# Antibody side chains against a flavodoxin-like protein

The target is a flavodoxin-like domain-containing protein from Chloroflexota.

Target sequence, whose residues carry no prefix: MMNVLVLYQSRNGHTRAAAQAIAQAVQSQRHFASVRSVAEVRSTDVAQADALFIGTWTQGFILFGVKPAGASLWVPALPSLMNKPVGAYCTYRYNPRGSLNKLSDLLMGQGGRIVAQQAFHRDRLDVGMKPFVQSVLDAASGDRL

Starting antibody Fv, with heavy (H:) and light (L:) chains each numbered sequentially: VH: QVQLQESGPGLVKPSETLSLTCTVSGFSISRGIWHWVRQAPGKGLEWLGVINGQGQRTYNTPFTSRLTISVDTSKNQFSLKLSSVTAADTAVYYCARVYKDALDHWGQGTLVTVSS VL: EIVLTQSPDFQSVTPKEKVTITCRASQSVNIFLHWYQQKPDQSPKLLIKHASTLESGIPSRFSGSGSGTDFTLTINSLEAEDAATYYCQQSYRGTITFGQGTKLEIK

Predicted complex (target, then binder):
């Protein structure tokens, strides 16, 4: 039994829906999951968590670059991630490009240990969900060894 | 050093509610995951349920209609209420912490007898 | 529900002998199986976690092995103080069940 924290930054609800789907997949394995926006998260929420999922939406156009929306501003404002296992995710419409690598680099700078990455097409949240969630849960279980 | 201690009445009348408290010292209850386990005299261990510091909880299936587990972070305590008790609920009740998947710290246990 | 079946239910043993207790799961629990010792009138005590990892402070005569569905607790040279009931417990994917227990007595 683990405590899992799912963080999202969302504009139009797509990333919130991805966060809720992640939490449901965690709960289907009978772990506890809490869903928070990045604006609501407290240092005590991070301290209680055995594993985190942190995600945002992609911003920009293919021709002008695609990036994790505002992550250079909100990631440094997060509490320290305390070297906990993190699954980094994003939602996209067309192509995520290198947005997930950019998000992951920022999260590592905030003390996160990135153990998995998953980009979700906003209309296909199921694609890649199970292996992504399982990779993070397995990493958190390995930390307990 | 983490320590757990059960407290509550040792005698409960049939049909009434069994109520126990576990007091945790040496560790913040908000950071842990906390279990109730019981053992009828001469019998094996039976898992009752689990709660975290945020009040999220899961009960063992036979107890879902009668069991309430709650947490009070200000007192560093978690509690158990079991309604409509019968003689079959006579047991030693343990509180325990899970850490790295195993129940590494247990309370002493408290005997609760259900009798007229 | 994952059912854990221990064998034997009871065993009378001579000091210094090797003792083997088995636990079989109704479905795979991977390595998420733990062993506890309970002496008379005491709380359970964690011995082994994750099938084979000896808990700090537990004598090296205790060992565990197995994965999936079949698990073994071994006491290589039984001491008189090892007279107790032994329980396996699984924690696979956030579920919890206990085996029925194995009682060891000294001859």
């Amino acid at each position: 039994m683990m405590n899992v924290l799912v963080l999202y930054q969302s504009r139009n609800g797509h990333t919130r829906a991805a966060a809720q789907a992640i939490a449901q997949a965690v709960q289907s394995q009978r772990h506890f999951a809490s869903v928070r926006s990045v604006a609501e998260v407290r240092s005590t929420d991070v301290a209680q968590a055995d594993a985190l999922f942190i995600g945002t939406w992609t911003q920009g156009f293919i021709l002008f670059g695609v990036k994790p929306a505002g992550a250079s501003l909100w990631v440094p404002a997060l509490p320290s991630l305390m070297n906990k296992p993190v699954g980094a995710y994003c939602t996209y419409r067309y192509n995520p490009r290198g947005s997930l690598n950019k998000l992951s680099d920022l999260l590592m700078g905030q003390g996160g240990r990135i153990v998995a990455q998953q980009a979700f097409h906003r209309d296909r949240l199921d694609v890649g969900m199970k292996p992504f969630v399982q990779s993070v849960l397995d990493a958190a279980s390995g930390d307990r060894l | 050093q983490v320590q757990l201690q059960e407290s509550g009445p040792g005698l409960v009348k049939p049909s009434e509610t069994l109520s126990l408290t576990c007091t945790v010292s040496g560790f913040s209850i908000s950071r842990g995951i906390w279990h109730w386990v019981r053992q009828a005299p001469g019998k094996g261990l039976e898992w009752l349920g689990v709660i975290n510091g945020q009040g999220q909880r899961t009960y063992n299936t036979p107890f879902t209609s009668r069991l309430t587990i709650s947490v009070d972070t200000s007192k560093n305590q978690f509690s158990l209420k079991l309604s409509s008790v019968t003689a079959a609920d006579t047991a030693v009740y343990y509180c325990a912490r899970v850490y790295k998947d195993a129940l590494d710290h247990w309370g002493q246990g408290t005997l609760v007898t259900v009798s007229s | 529900e994952i059912v854990l079946t221990q064998s034997p239910d009871f065993q009378s043993v001579t000091p210094k002998e090797k003792v083997t207790i088995t636990c079989r799961a109704s479905q795979s629990v991977n390595i998420f199986l733990h062993w506890y010792q309970q002496k008379p009138d005491q709380s359970p005590k964690l011995l082994i976690k994750h099938a084979s990892t000896l808990e700090s402070g537990i004598p090296s005569r205790f060992s565990g092995s197995g994965s999936g569905t079949d698990f073994t607790l071994t006491i290589n040279s039984l001491e008189a103080e090892d007279a107790a009931t032994y329980y396996c417990q699984q924690s696979y994917r956030g579920t919890i069940t206990f085996g029925q227990g194995t009682k060891l007595e000294i001859k």

All structures and binding effects described here are computed, and none has been measured.

## The CDR3 loops

The first round tests L:Arg93→Gly in CDR-L3, where the arginine only grazes target Gln29, Arg30, His31 and Gln134. The variant is predicted to bind worse, so the starting design remains the reference, the best design so far. No reliable pose emerges, which leaves the cause open, although glycine may loosen the loop.

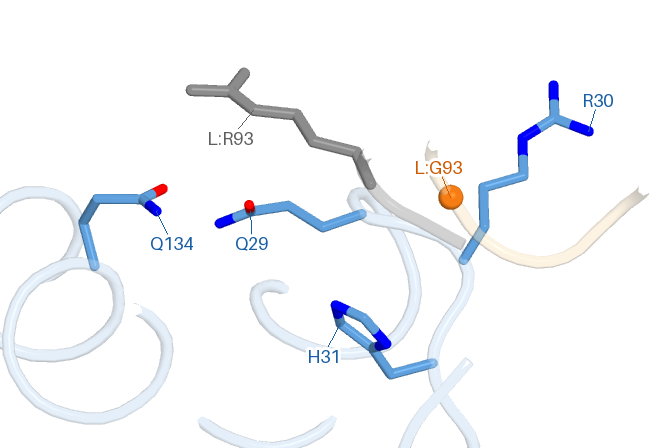
L:Arg93→Gly beside target Gln29, Arg30, His31 and Gln134, with the old side chain gray, the new one orange and target residues blue. The close-ups each come from a single predicted structure, whose polar contacts are dashed; a bond that most other predictions lack is treated as absent in the text.

H:Val98→Glu changes a CDR-H3 residue that has no stable contact with the target. The modelled interaction gets stronger, and this variant becomes the reference. Glutamate lies against target Met1, hydrogen-bonds to its backbone and forms a salt bridge with target Arg144. A longer, acidic side chain apparently reaches polar partners that valine cannot use.

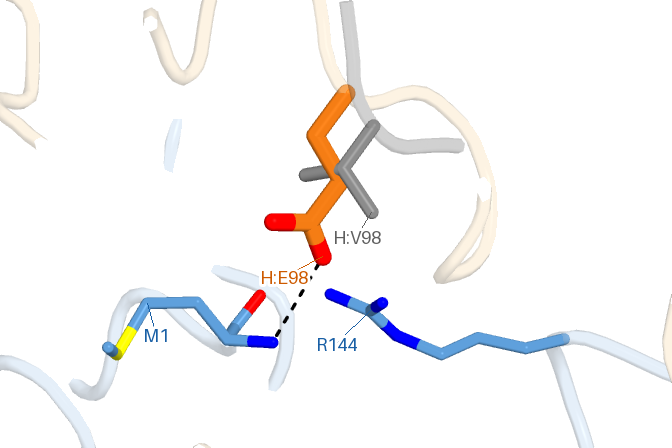
H:Val98→Glu with target Met1 and Arg144.

H:Glu98→Ile then replaces this partner of Met1 and Arg144 with a branched hydrocarbon. The mutation is expected to reduce affinity sharply, and glutamate stays. The complex cannot be modelled with confidence, but an isoleucine side chain can make neither polar interaction, which plausibly explains the loss.

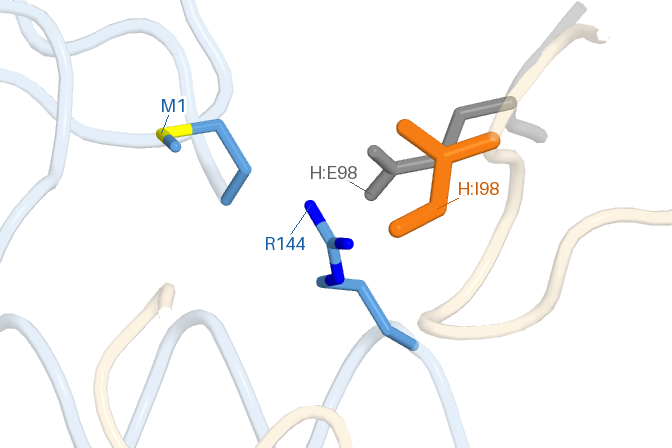
H:Glu98→Ile with target Met1 and Arg144.

## Around target Ser141 and Phe32

In CDR-L1, L:Phe32→Leu exchanges a ring that rests on target Ser141 for a smaller hydrophobic group. The change is predicted to be neutral and is not kept. Leucine finds no lasting contact, while at target Gln48, H:Gln54 gains packing and H:Ser30 loses a backbone hydrogen bond. The ring's contact with Ser141 seems to contribute little in this design.

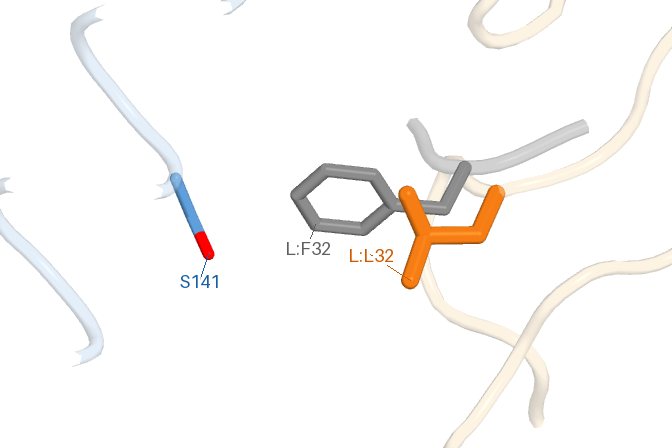
L:Phe32→Leu with target Ser141.

The next round makes H:Thr58→Phe in CDR-H2, where threonine just reaches target Met1 and Phe32. This design is predicted to bind better and takes over as the reference. The new ring packs against target Met1, Arg30, His31 and Phe32. H:Trp47 and H:Val50 also gain contact with Met1, and H:Ile33 with target Phe32. A fuller hydrophobic cluster probably outweighs the loss of the H:Gln56 hydrogen bond to target Ser34 and of L:Thr95 packing against Arg30.

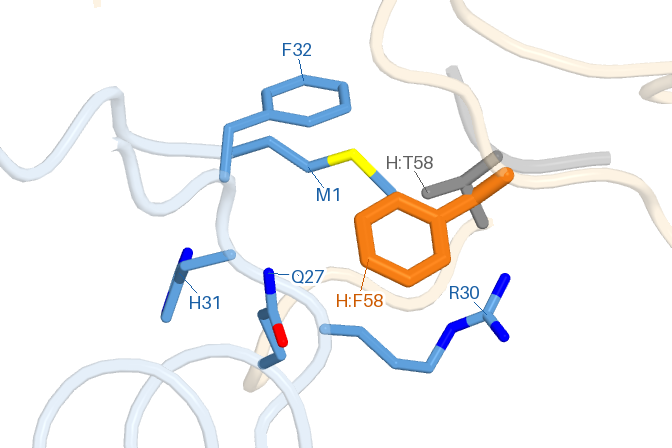
H:Thr58→Phe among target Met1, Gln27, Arg30, His31 and Phe32.

## CDR-H3 beside target Arg144

H:Lys100→Gly removes a side chain that lies along target Arg144. The modelled interaction weakens, so lysine is retained. Glycine hardly reaches the arginine. Lost packing or a more flexible loop may be responsible, and the cost is not repaid by a new salt bridge from L:Arg93 to target Asp138 and a backbone hydrogen bond from L:Gly94 to target Arg30.

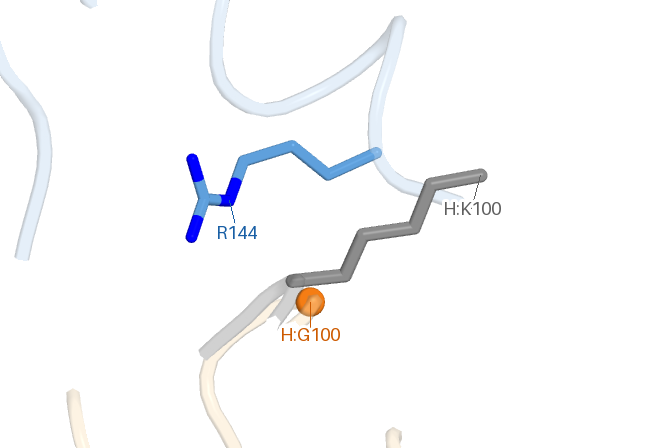
H:Lys100→Gly with target Arg144.

H:Glu98→Asn puts a shorter, neutral amide where the acid engages target Met1 and Arg144. It is predicted to be deleterious, and the reference stands. Asparagine only brushes both residues, suggesting that polarity is insufficient without glutamate's reach or charge.

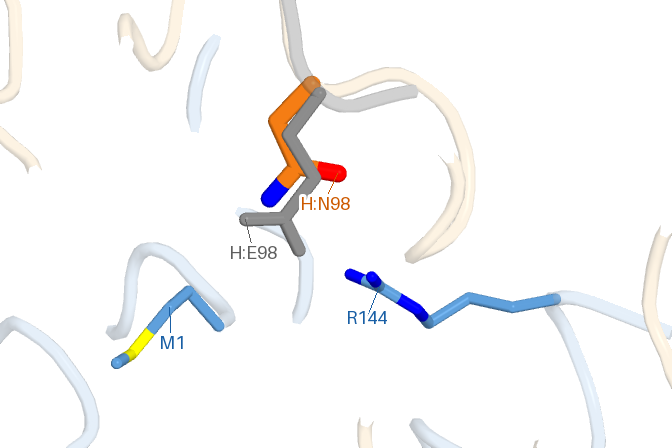
H:Glu98→Asn with target Met1 and Arg144.

## CDR-H2 and CDR-H1

H:Gln56→Ile alters a CDR-H2 residue that leans on target Phe32 and hydrogen-bonds to the backbone of target Ala33. The variant is predicted to bind worse and is set aside. Isoleucine preserves the packing but cannot make the hydrogen bond, the likely cost along this target strand. Elsewhere, L:Gly94 gains a backbone hydrogen bond to Arg30 and H:Ser30 loses its own to Gln48.

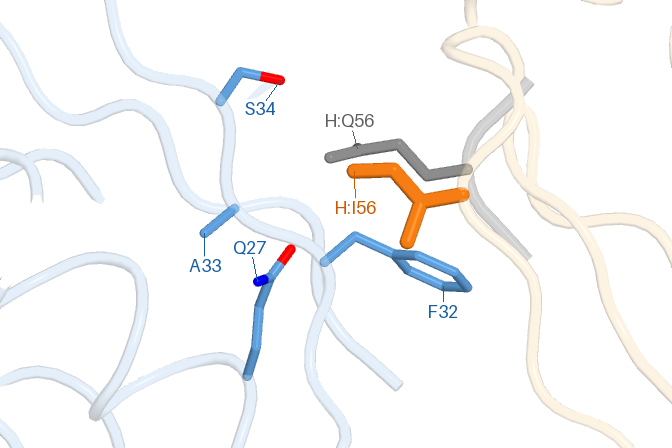
H:Gln56→Ile near target Gln27, Phe32, Ala33 and Ser34.

In CDR-H1, H:Arg31→Tyr replaces a residue in marginal contact with target Gln48. Predicted affinity is about the same, so arginine stays. Tyrosine packs against target Ala47 and Gln48, while H:Ile33 loses contact with target Phe32. The gain and the loss may cancel.

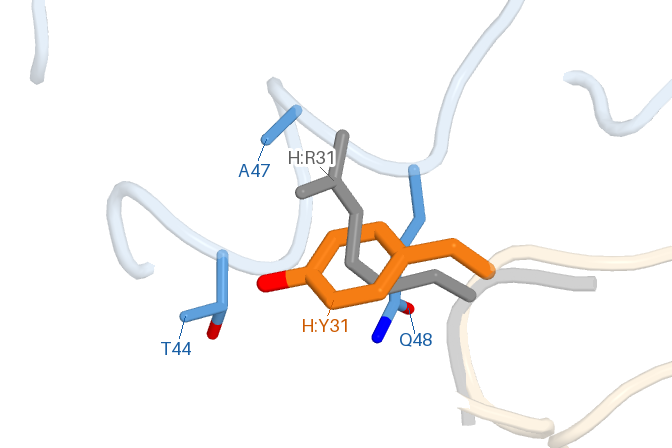
H:Arg31→Tyr near target Thr44, Ala47 and Gln48.

H:Arg57→Met changes a CDR-H2 side chain that skims target Phe32. The mutation is predicted to be neutral and is not carried forward. Methionine makes equally faint contact, so this position seems peripheral.

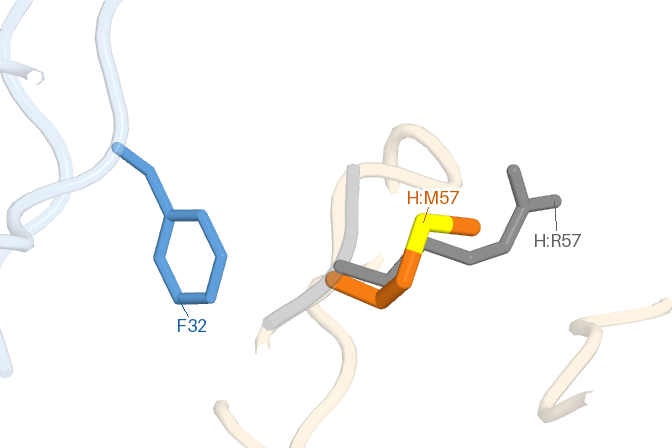
H:Arg57→Met with target Phe32.

## The two ends of the target chain

H:Glu98→Tyr sets an aromatic ring in place of the acid linking target Met1 and Arg144. This is expected to reduce affinity, and the reference keeps glutamate. Tyrosine preserves the packing and hydrogen bond at Met1 but forms no salt bridge. H:Trp47 and H:Phe58 also lose their packing against Met1, as does H:Asp101 against Arg144. Taken with valine, isoleucine and asparagine, this suggests that the site prefers a negative charge.

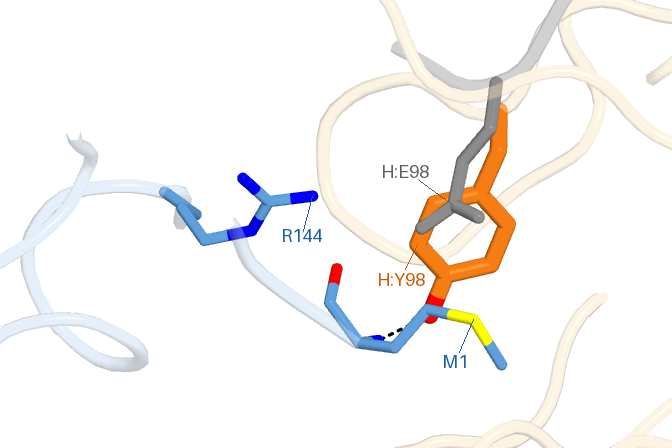
H:Glu98→Tyr with target Met1 and Arg144.

In CDR-L1, L:Ile31→Lys introduces a charge where isoleucine packs against target Leu145. The modelled interaction gets much stronger, making this the new reference. Lysine itself scarcely meets Leu145, but L:Phe32 now packs there, and L:Gly94 gains a backbone hydrogen bond to Arg30. The H:Ser30 hydrogen bond to Gln48 and the H:Glu98 salt bridge to Arg144 both disappear. These contacts do not readily explain so large a gain.

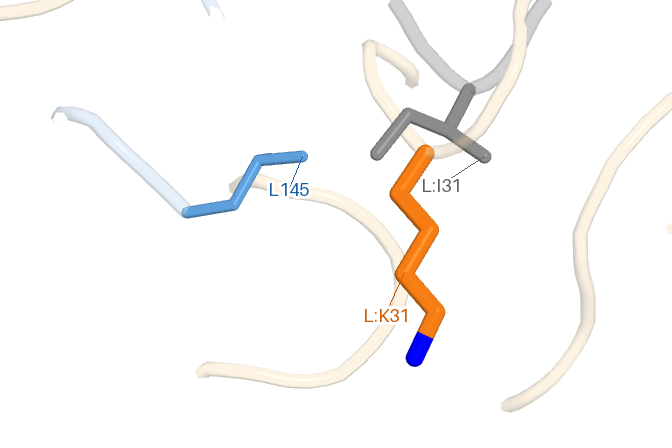
L:Ile31→Lys with target Leu145.

H:Asp101→Ala trims a CDR-H3 residue that packs against target Arg144 and forms a salt bridge with it. The design is predicted to bind far worse and is dropped. Alanine makes only glancing contact, and L:His50 also loses its packing against Arg144. The aspartate may both pair with the arginine's charge and hold it in place for the light chain.

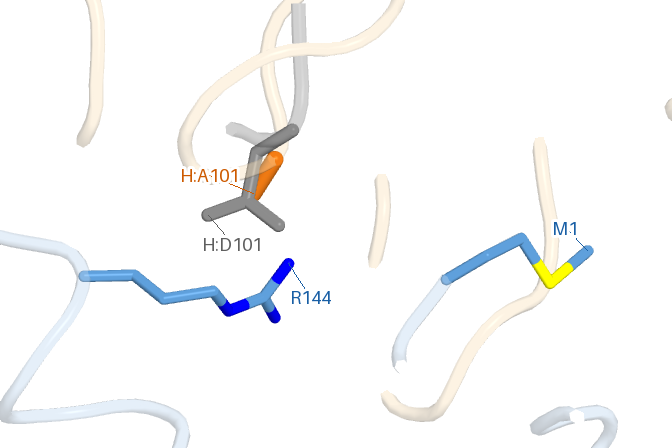
H:Asp101→Ala with target Met1 and Arg144.

## The heavy chain around target Met1 and Met2

H:Val50→Ser places a small polar group in CDR-H2, where valine contacts target Met1 and Phe32. The prediction is for weaker binding, so valine remains. Serine holds on to Met1 but loses Phe32, probably leaving the hydrophobic cluster less well filled. Meanwhile, H:Ile33 gains contact with target Met2, and L:Gly94 loses its hydrogen bond to Arg30.

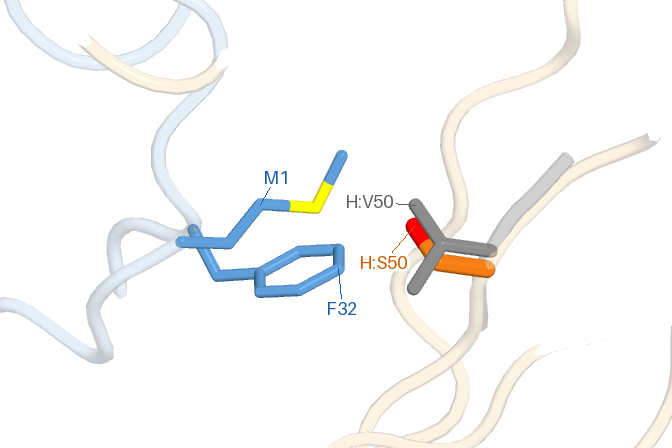
H:Val50→Ser with target Met1 and Phe32.

H:Asp101→Tyr swaps the salt-bridge partner of target Arg144 for a large, neutral side chain. It is predicted to be strongly deleterious, and aspartate is kept. Tyrosine packs against target Met2 and Arg144 and hydrogen-bonds to Ser141, yet the salt bridge and the L:His50 contact with Arg144 are gone. Alanine shares these losses, so charge appears to matter more here than added contact.

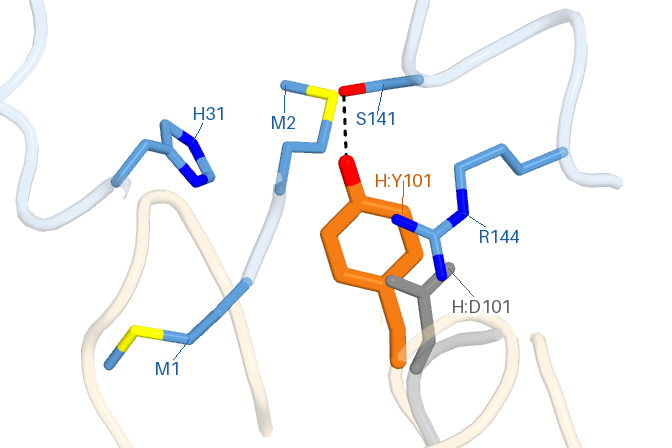
H:Asp101→Tyr among target Met1, Met2, His31, Ser141 and Arg144.

H:Asn52→Tyr enlarges a CDR-H2 residue that rests against target Phe32. The modelled interaction gets weaker, leaving the reference unchanged. Tyrosine contacts target Met1, Arg30, His31 and Phe32 and hydrogen-bonds to the backbones of Arg30 and Phe32, while H:His35, H:Trp47 and H:Gln54 also gain packing. However, H:Ile33 and H:Val50 lose target Phe32, and H:Gln56 loses its hydrogen bond to Ala33. The ring may displace interactions worth more than those it adds.

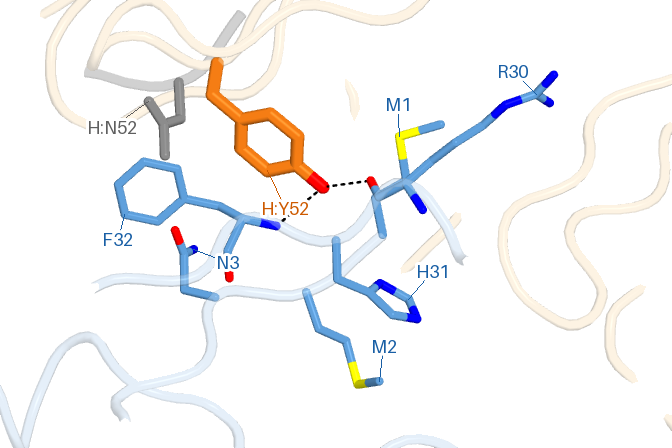
H:Asn52→Tyr among target Met1, Met2, Asn3, Arg30, His31 and Phe32.

## The whole interface

The best design of the series carries H:Thr58→Phe/H:Val98→Glu/L:Ile31→Lys. It is predicted to bind far better than the starting antibody, and its interface is modelled with confidence.

Its sequence is: VH: QVQLQESGPGLVKPSETLSLTCTVSGFSISRGIWHWVRQAPGKGLEWLGVINGQGQRFYNTPFTSRLTISVDTSKNQFSLKLSSVTAADTAVYYCAREYKDALDHWGQGTLVTVSS VL: EIVLTQSPDFQSVTPKEKVTITCRASQSVNKFLHWYQQKPDQSPKLLIKHASTLESGIPSRFSGSGSGTDFTLTINSLEAEDAATYYCQQSYRGTITFGQGTKLEIK

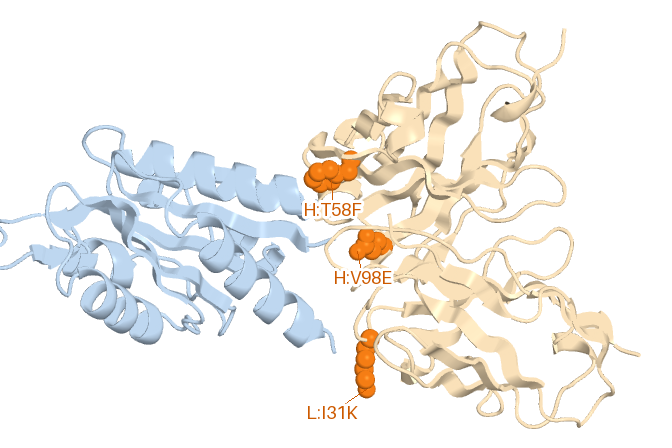
The complete complex, with the target pale blue, the binder pale orange and side chains that differ from the start as orange spheres.

The predictions favor a binder that covers target Met1 and Phe32 with hydrophobic side chains, notably an aromatic ring at H:58 and valine at H:50, with H:Ile33 alongside. Beside this cluster they prefer the compact H:Asn52, and H:Gln56 with its hydrogen bond to the Ala33 backbone. In CDR-H3 they favor acids, with H:Asp101 paired to target Arg144 and H:Glu98 reaching the Met1 backbone. In the light chain, lysine is strongly preferred over isoleucine at L:31 for unclear reasons, while L:Phe32 and L:His50 cover target Leu145.

The same predictions argue against neutral replacements for either acid, glycine at H:100 or L:93, serine at H:50, isoleucine at H:56 and a bulky ring at H:52. The mutations tried at H:31, H:57 and L:32 make little difference. Extra contacts alone are a poor guide to predicted affinity, so each mutation should also be judged by what its neighbors gain or lose.